# A nanobody interface on an Mrr-like N-terminal domain

## The surface covered

The binder covered a mostly helical surface on a bacterial protein annotated as a restriction system protein Mrr-like N-terminal domain-containing protein. The surface mixed aromatic and polar side chains and included a short loop beside acidic residues. The binder was a nanobody (VHH) of 122 residues, numbered sequentially along the chain, as was the target. None of these nanobodies was made or assayed, and all structures and effects on binding are computed predictions.

Target sequence: MKTKRALTDWVLEALKALGGTGMPEQVGKYIWEHHQAELESSDSLFYTWQYDIRWAVKKLRDAGKIAPGEQNRTGKPWVLVQPGRTRR

Starting nanobody: QVQLQESGGGLVQAGGSLRLSCAASGTYSSSYPVGWYRQAPGKERELVAGIRGNGRTYYADSVKGRFTISRDNAKNTVYLQMNSLKPEDTAVYYCAVQRGPTESSPYGYIYWGQGTQVTVSS

Predicted complex (target, then binder):
């Protein structure tokens, strides 16, 4: 049974599939389209996942995987941090 | 568009009972999952109970055995029966209806009611 911790993996998966940048609604759509069965088989996460995505993004931002933002406002995309490859 | 109206909140003494109602209208379907949430002052909103279209239910550990969620499909209404109420149950209670993302609803995966206050006095 999946917990909200799975959302951190799924947000990363979604952003990678979206080319490194995605609006929150694109990420949510991707997660539903690709993980619907896992959500439906879950317990509380089935009800809370759309709210819990915000928690997952904060976790990823704190871990340096999503670009920091002063505010996470409507209309702003979530952006993967590029791990230094372009500096070579 | 789904519209939700909660009712049935109020002031009750510890040990008492209340029944909350969540009346749904608009593009509601009884196949849509419905959750009851609560938020006490200064606390995060928490899922209390849920019911799915297939009848599967969920209860938070803090309310198991005391609260019962049910649905009346003829009335498009979901109920939360709250028994053996404790002061810790004091909160604003919200119902919410879920739809998965669709082309017709790209922004609205979850619809919330306005909330109903439940106050449990010792």
């Amino acid at each position: 049974m999946k917990t909200k911790r799975a959302l951190t993996d799924w947000v990363l998966e979604a952003l990678k599939a979206l080319g490194g940048t995605g609006m929150p609604e694109q990420v949510g759509k991707y997660i539903w389209e690709h993980h619907q069965a896992e959500l439906e088989s879950s317990d509380s996460l089935f009800y809370t996942w759309q709210y819990d995505i915000r928690w997952a993004v904060k976790k990823l931002r704190d871990a340096g995987k999503i670009a920091p933002g002063e505010q996470n406002r409507t209309g702003k995309p979530w952006v993967l941090v590029q791990p230094g490859r372009t500096r070579r | 568009q789904v519209q939700l109206q909660e009712s049935g909140g109020g002031l009750v003494q510890a040990g008492g009972s209340l029944r909350l109602s969540c009346a749904a209208s608009g593009t509601y379907s009884s196949s849509y999952p419905v959750g009851w949430y609560r938020q006490a002052p200064g606390k995060e909103r928490e899922l209390v109970a849920g019911i799915r279209g297939n009848g599967r239910t969920y209860y938070a550990d803090s309310v198991k055995g005391r609260f019962t969620i049910s649905r009346d499909n003829a009335k498009n209404t979901v109920y939360l029966q709250m028994n053996s109420l404790k002061p810790e149950d004091t909160a604003v209670y919200y119902c919410a209806v879920q739809r998965g993302p669709t082309e017709s609803s790209p922004y609205g995966y979850i619809y919330w009611g306005q909330g109903t206050q439940v106050t449990v006095s010792s």

At the start, the binder's framework residues Y37 and L47 met the target around Y47. CDR2 lay along the target's E40 to Y47, while CDR3 reached from F46 and Y47 across to E25, K29 and W32. Each design was built from, and compared with, the best so far, called the incumbent. All changes were in the binder.

## CDR2 and the loop at the target's S42

The first design carried R52→I/P106→H. R52 had hydrogen-bonded to the backbone of the target's E40 and S42 and rested on F46, while P106 grazed E25. The change seemed, in the prediction, to hurt binding and was dropped. I52 still touched F46 but could not donate side-chain hydrogen bonds, and H106 found no stable partner. The pose shifted, and the binder's R56 lost its salt bridge to the target's D43, suggesting that arginine had helped hold this edge in place.

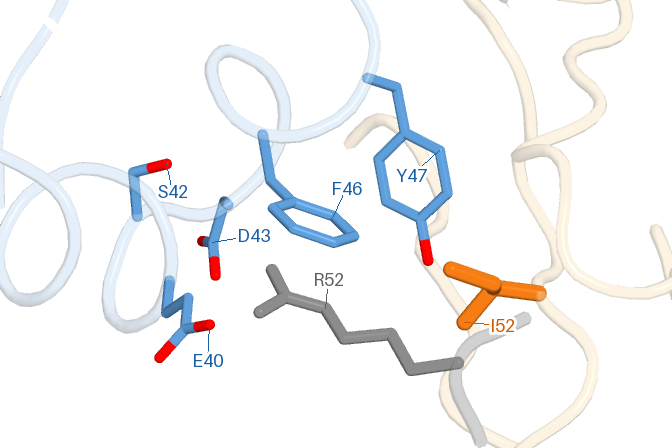
R52→I beside the target's E40, S42 and F46, with the old side chain in gray, the new one in orange and target residues in blue. Here and below, any dashes link polar atoms that lie close in one sampled model; the text goes by what most predictions agree on, which may be fewer bonds.

R52→K/Y58→N altered the same arginine along with a CDR2 tyrosine that lay against the target's D43 and S44. The predicted effect on binding was strongly negative, and the incumbent stayed. No reliable pose emerged, so the new contacts could not be read. Lysine keeps the charge but lacks arginine's broad hydrogen-bonding group, and asparagine offers less surface than tyrosine; either loss may have mattered.

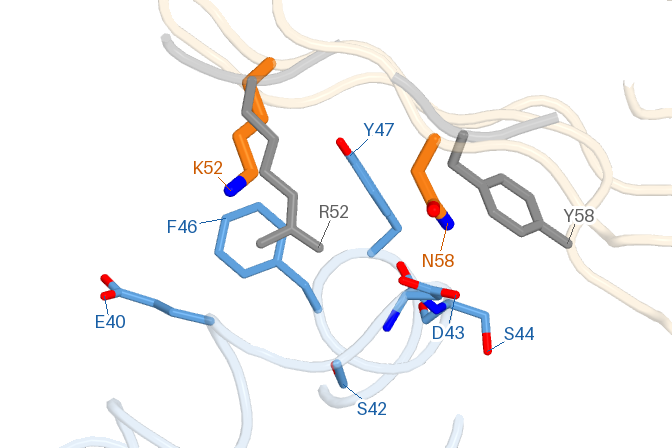
R52→K/Y58→N near the target's E40, S42, D43, S44 and F46.

R52→Y/Y109→R replaced the arginine with a ring and also altered a CDR3 residue at the fringe of the target's Q50. Predicted binding under this change was severely impaired, and it was rejected. The complex could not be placed with confidence. Tyrosine probably could not reproduce arginine's backbone bonds, although the share due to R109 was unknown.

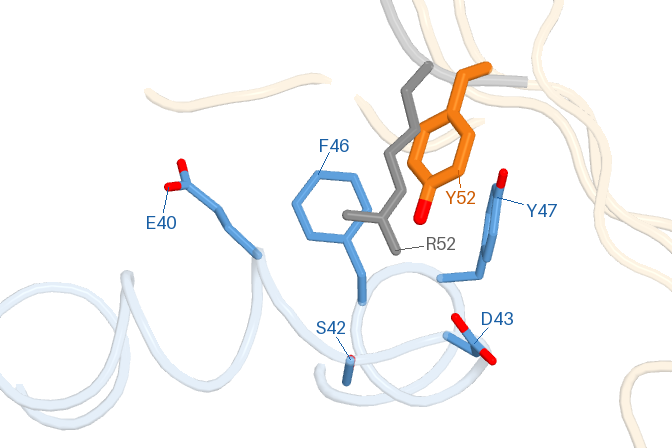
R52→Y near the target's E40, S42 and F46.

## Around the target's F46 and Y47

In P33→A/Y107→G, the CDR1 proline had rested on the target's F46 and the CDR3 tyrosine on E25. The change seemed to do little to modelled binding, so the starting nanobody remained the incumbent. A33 touched both F46 and Y47, whereas G107 only brushed E25 and Q50. A small nonpolar side chain apparently sufficed at 33, and the ring at 107 appeared dispensable.

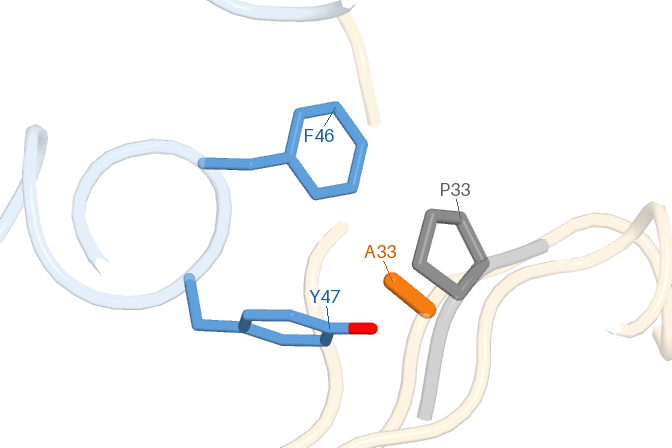
P33→A beside the target's F46 and Y47.

I51→V/G100→E altered a residue whose backbone hydrogen-bonded to the target's Y47, and a glycine that skimmed W32. The computed effect on binding was about neutral, and neither change was kept. V51 retained the bond, as a contact made through the main chain would allow. E100 made no lasting contact, perhaps because a carboxylate suited the aromatic surface nearby poorly.

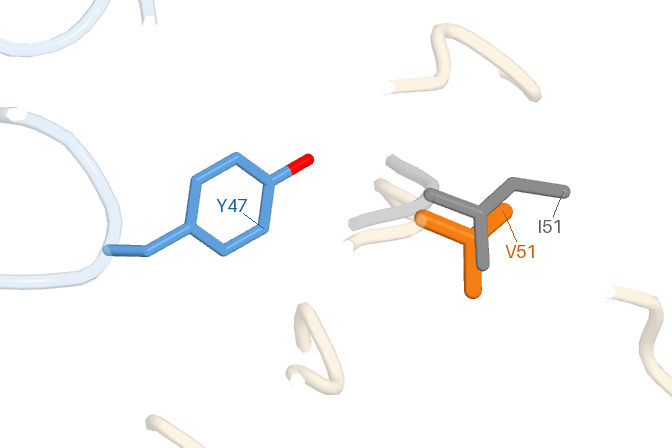
I51→V beside the target's Y47.

Y58→V/G100→Q removed the ring lying along the target's D43 and S44 and gave the glycine near W32 a neutral polar side chain. Predicted binding was roughly preserved, and the incumbent stood. V58 touched D43 and Y47, while Q100 lay against W32 and hydrogen-bonded to W49 and Q50. Elsewhere the binder's R52 gained a bond to the target's Y47, but I51 lost its own, and R56 lost its bond to S42. Gains and losses may have cancelled.

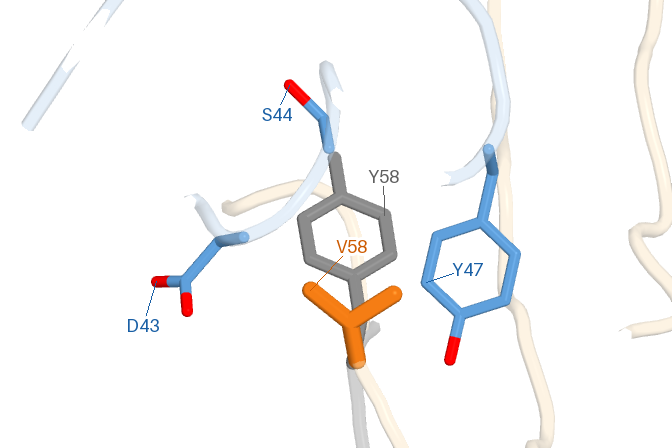
Y58→V near the target's D43, S44 and Y47.

## CDR3 between the target's E25 and Q50

Y107→D/Y109→K placed charges where tyrosines had leaned on the target's E25 and grazed Q50. The change seemed to leave modelled binding about where it was and was not adopted. D107 sat close to the like charge of E25, K109 bonded to Q50 through its backbone, and the binder's P101 gained contact with the target's W49. Any repulsion was apparently mild or offset.

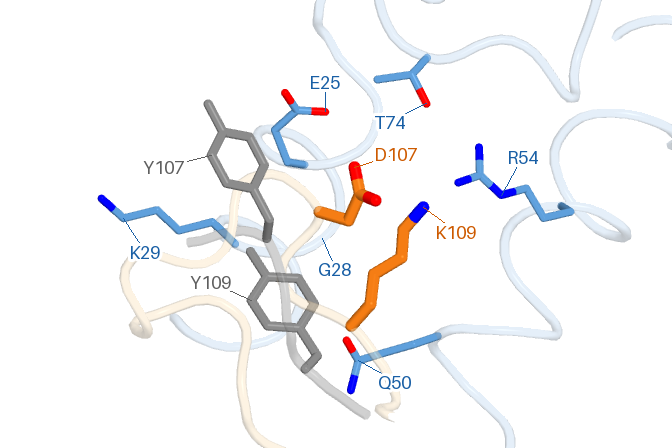
Y107→D/Y109→K near the target's E25, K29 and Q50.

G100→F/Y107→G put a ring on the glycine that skimmed the target's W32 and removed the ring resting on E25. The predicted effect on binding was positive, and this design became the incumbent. F100 nestled among the target's W32, F46, W49 and Q50, and the binder's Q98 added hydrogen bonds to Q50 and the backbone of Y47. G107 hardly reached E25. Because Y107→G had already appeared in a neutral design, burial of phenylalanine among aromatic side chains was the likelier cause, although it was never tried alone.

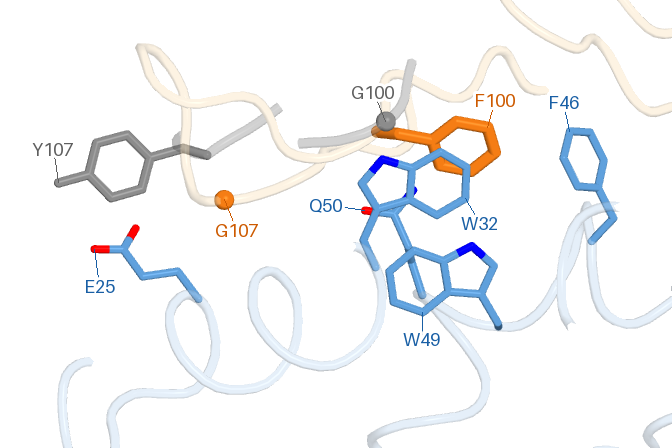
G100→F/Y107→G with the target's E25, W32, F46, W49 and Q50.

## The flanks of the aromatic patch

R52→K/P101→E altered the arginine bonded to the target's E40 and S42 backbone, and a proline now resting on K29, W32 and W49. Predicted binding was greatly impaired, and the pair was discarded. K52 kept E40 and F46 but lost S42, and E101 had no consistent contact despite the positive charge of K29. The R56 salt bridge to the target's D43 also disappeared. Both flanks had probably loosened, one losing polar bonds and the other nonpolar packing.

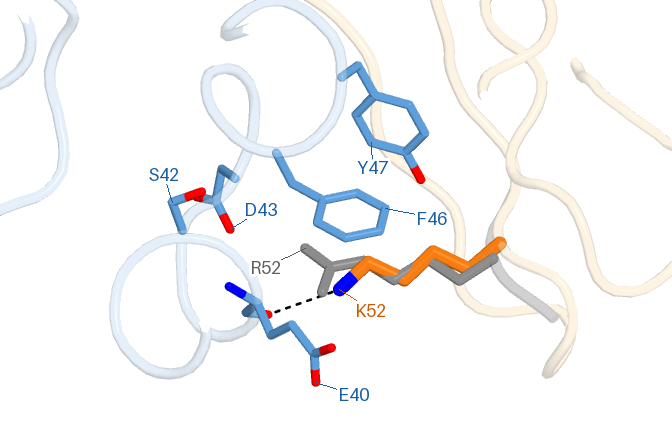
R52→K near the target's E40, S42 and F46.

Y58→S/F100→L replaced one ring touching the target's D43, S44 and Y47 and another set among W32, F46, W49 and Q50. The change seemed to weaken predicted binding and was not kept. S58 hydrogen-bonded to D43 but gave up the packing, L100 no longer reached Q50, and the R56 salt bridge broke. New interactions, including a salt bridge from the binder's E44 to the target's K4, apparently did not repay the lost surface.

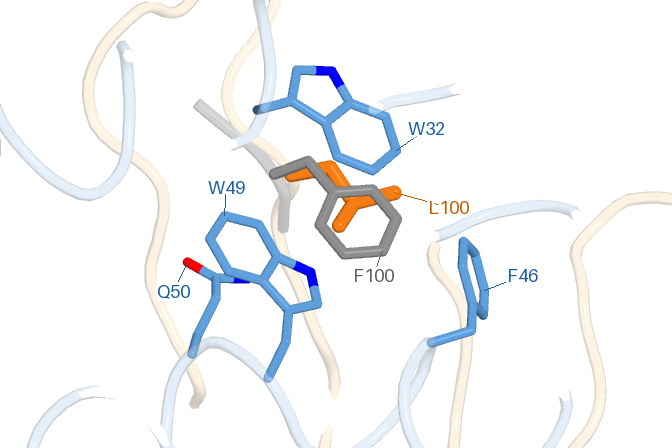
F100→L among the target's W32, F46, W49 and Q50.

## The acidic edge and the target's Y47

In R56→F/G108→E, the arginine had paired with the target's D43 and bonded to the backbone of E40 and S42, while the glycine lightly touched Q50. The modelled effect on binding was negative, leaving the incumbent in place. F56 merely grazed Y47, E108 found no steady partner, and the binder's F100 lost contact with the target's W49. A nonpolar ring was presumably a poor match for an edge offering a carboxylate and backbone oxygens.

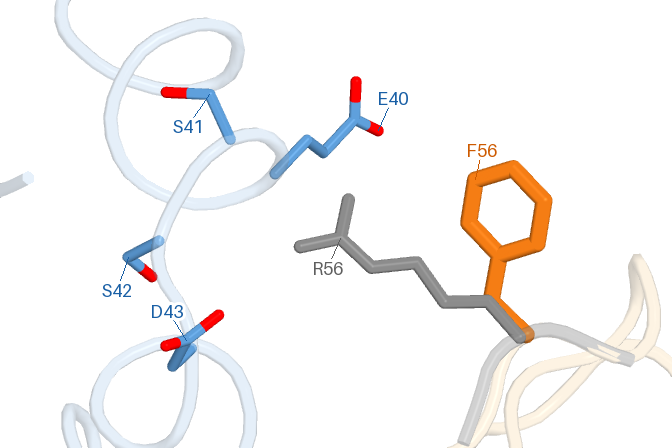
R56→F near the target's E40, S42 and D43.

Y58→I/Y109→E replaced the tyrosine along the target's D43, S44 and Y47 and the one bordering Q50. Predicted binding was impaired, and neither change was retained. I58 kept D43 and Y47 but lost S44, while E109 remained peripheral. Valine had made the same contacts at 58 in a neutral design, so the contacts did not clearly explain this result.

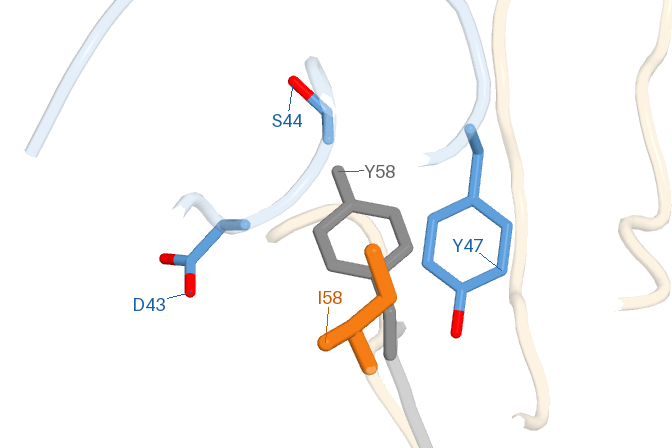
Y58→I near the target's D43, S44 and Y47.

G50→W/I51→V altered adjacent CDR2 residues, the first just touching the target's Y47 and the second bonded to it through the backbone. The change seemed to hurt modelled binding badly and was dropped. W50 lay against Y47, but V51 lost its bond, the binder's P33 lost the target's F46 and Y47, and R52 lost E40. Since valine had been tolerated earlier, the bulky tryptophan probably pushed the surfaces apart.

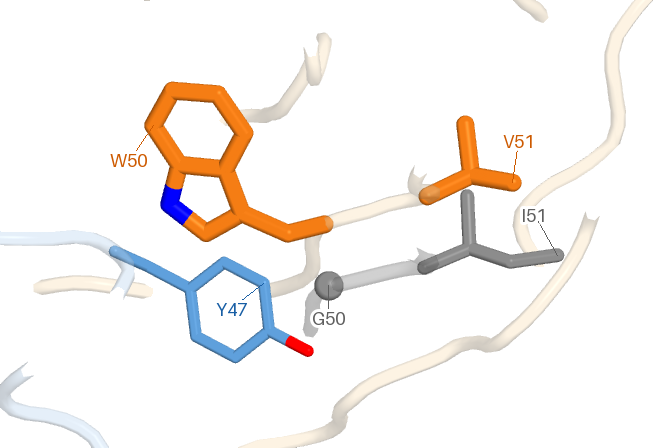
G50→W/I51→V beside the target's Y47.

R52→N/F100→I replaced the arginine bonded to the target's E40 and S42 and the phenylalanine in the aromatic patch. The predicted effect on binding was negative, and the incumbent was unchanged. N52 touched F46 and bonded to Y47 through its backbone, but lost E40 and S42. I100 contacted only W32. Both side chains were probably too short to span their sites.

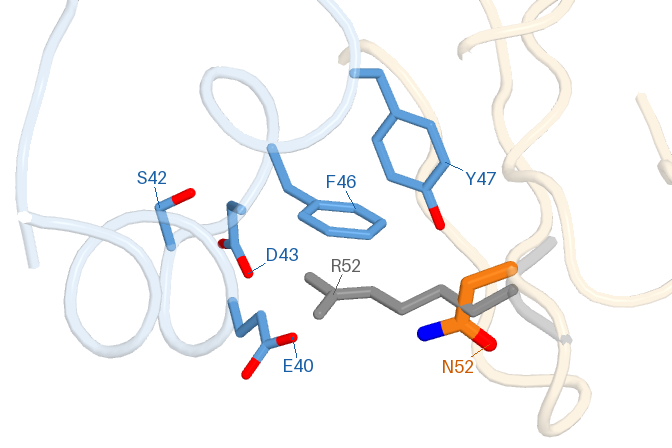
R52→N near the target's E40, S42, F46 and Y47.

## CDR3 along the target's K29, Q50 and Y51

R99→S/P106→V altered an arginine at the margin of the target's Q50 and a proline resting on K29. Computed binding was impaired, and the pair was set aside. S99 made a backbone bond to Q50, but V106 only brushed E25, and the binder's F100 and P101 both lost the target's W49. Either change may have disturbed the loop shape that presented those residues.

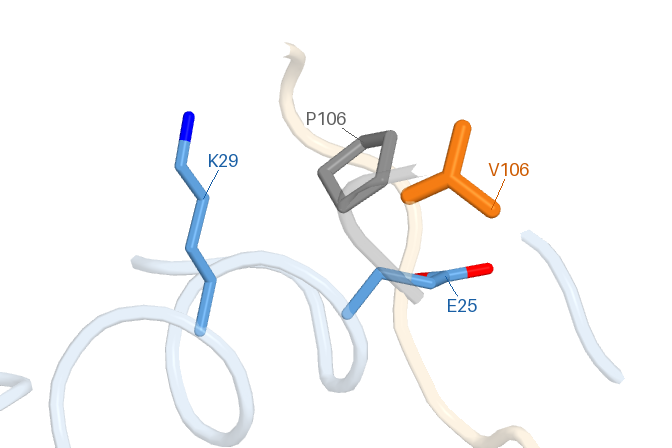
P106→V near the target's E25 and K29.

Q98→N/I110→V shortened both side chains. Q98 had lain against the target's Y47 and bonded to Q50 and the backbone of F46 and Y47, while I110 touched Q50 and Y51. The change seemed to help predicted binding, and this design became the incumbent. N98 kept only the Q50 bond, V110 touched only Q50, and the binder's Y37 gained contact with the target's T48. The contacts did not explain the gain, although smaller side chains may have let the surfaces settle together.

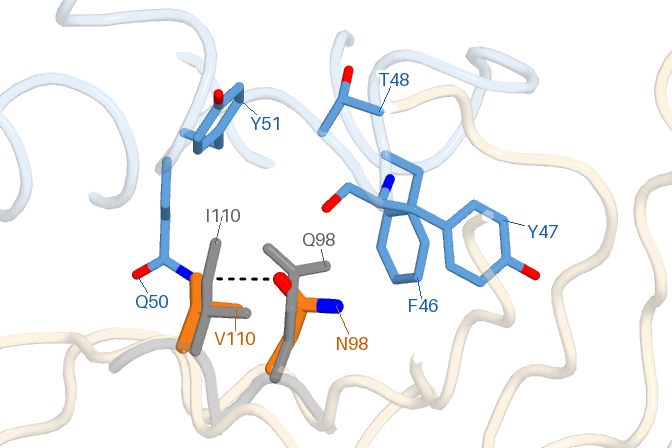
Q98→N/I110→V near the target's F46, Y47, Q50 and Y51.

## The assembled interface

The best design overall carried Q98→N/G100→F/Y107→G/I110→V. It was predicted to bind far better than the starting nanobody, with moderate confidence in the modelled interface.

Final nanobody: QVQLQESGGGLVQAGGSLRLSCAASGTYSSSYPVGWYRQAPGKERELVAGIRGNGRTYYADSVKGRFTISRDNAKNTVYLQMNSLKPEDTAVYYCAVNRFPTESSPGGYVYWGQGTQVTVSS

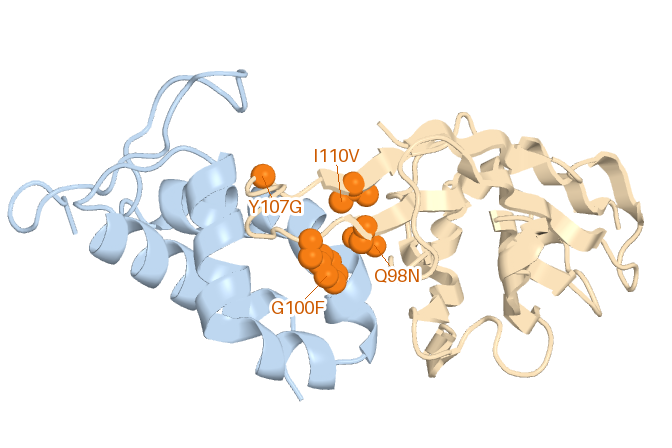
The whole final complex, with the target in pale blue, the binder in pale orange and side chains that differ from the start as orange spheres.

## What this surface asks of a binder

Because changes came in pairs, preferences at single positions remained inferences. The predictions favored an aromatic ring at binder position 100, set among the target's W32, F46, W49 and Q50, with prolines at 101 and 106 against the K29 side. Designs with leucine or isoleucine in place of that ring fared worse, and glutamate found no partner at 100 or 101.

At the acidic edge, the predictions favored arginines at binder positions 52 and 56, bonding to the target's E40 and S42 backbone and to D43. Every design that replaced either lost ground, even with lysine at 52. Tyrosine was the safest choice at 58, although valine was tolerated in one pairing.

The target's Y47 was enclosed by the binder's P33, Y37, L47 and the backbone of G50 and I51, and the predictions argued against bulk at position 50. Near the target's Q50 they favored the shorter pair N98 and V110, while position 107 needed no large side chain. Added charges along the CDR3 rim brought no predicted benefit.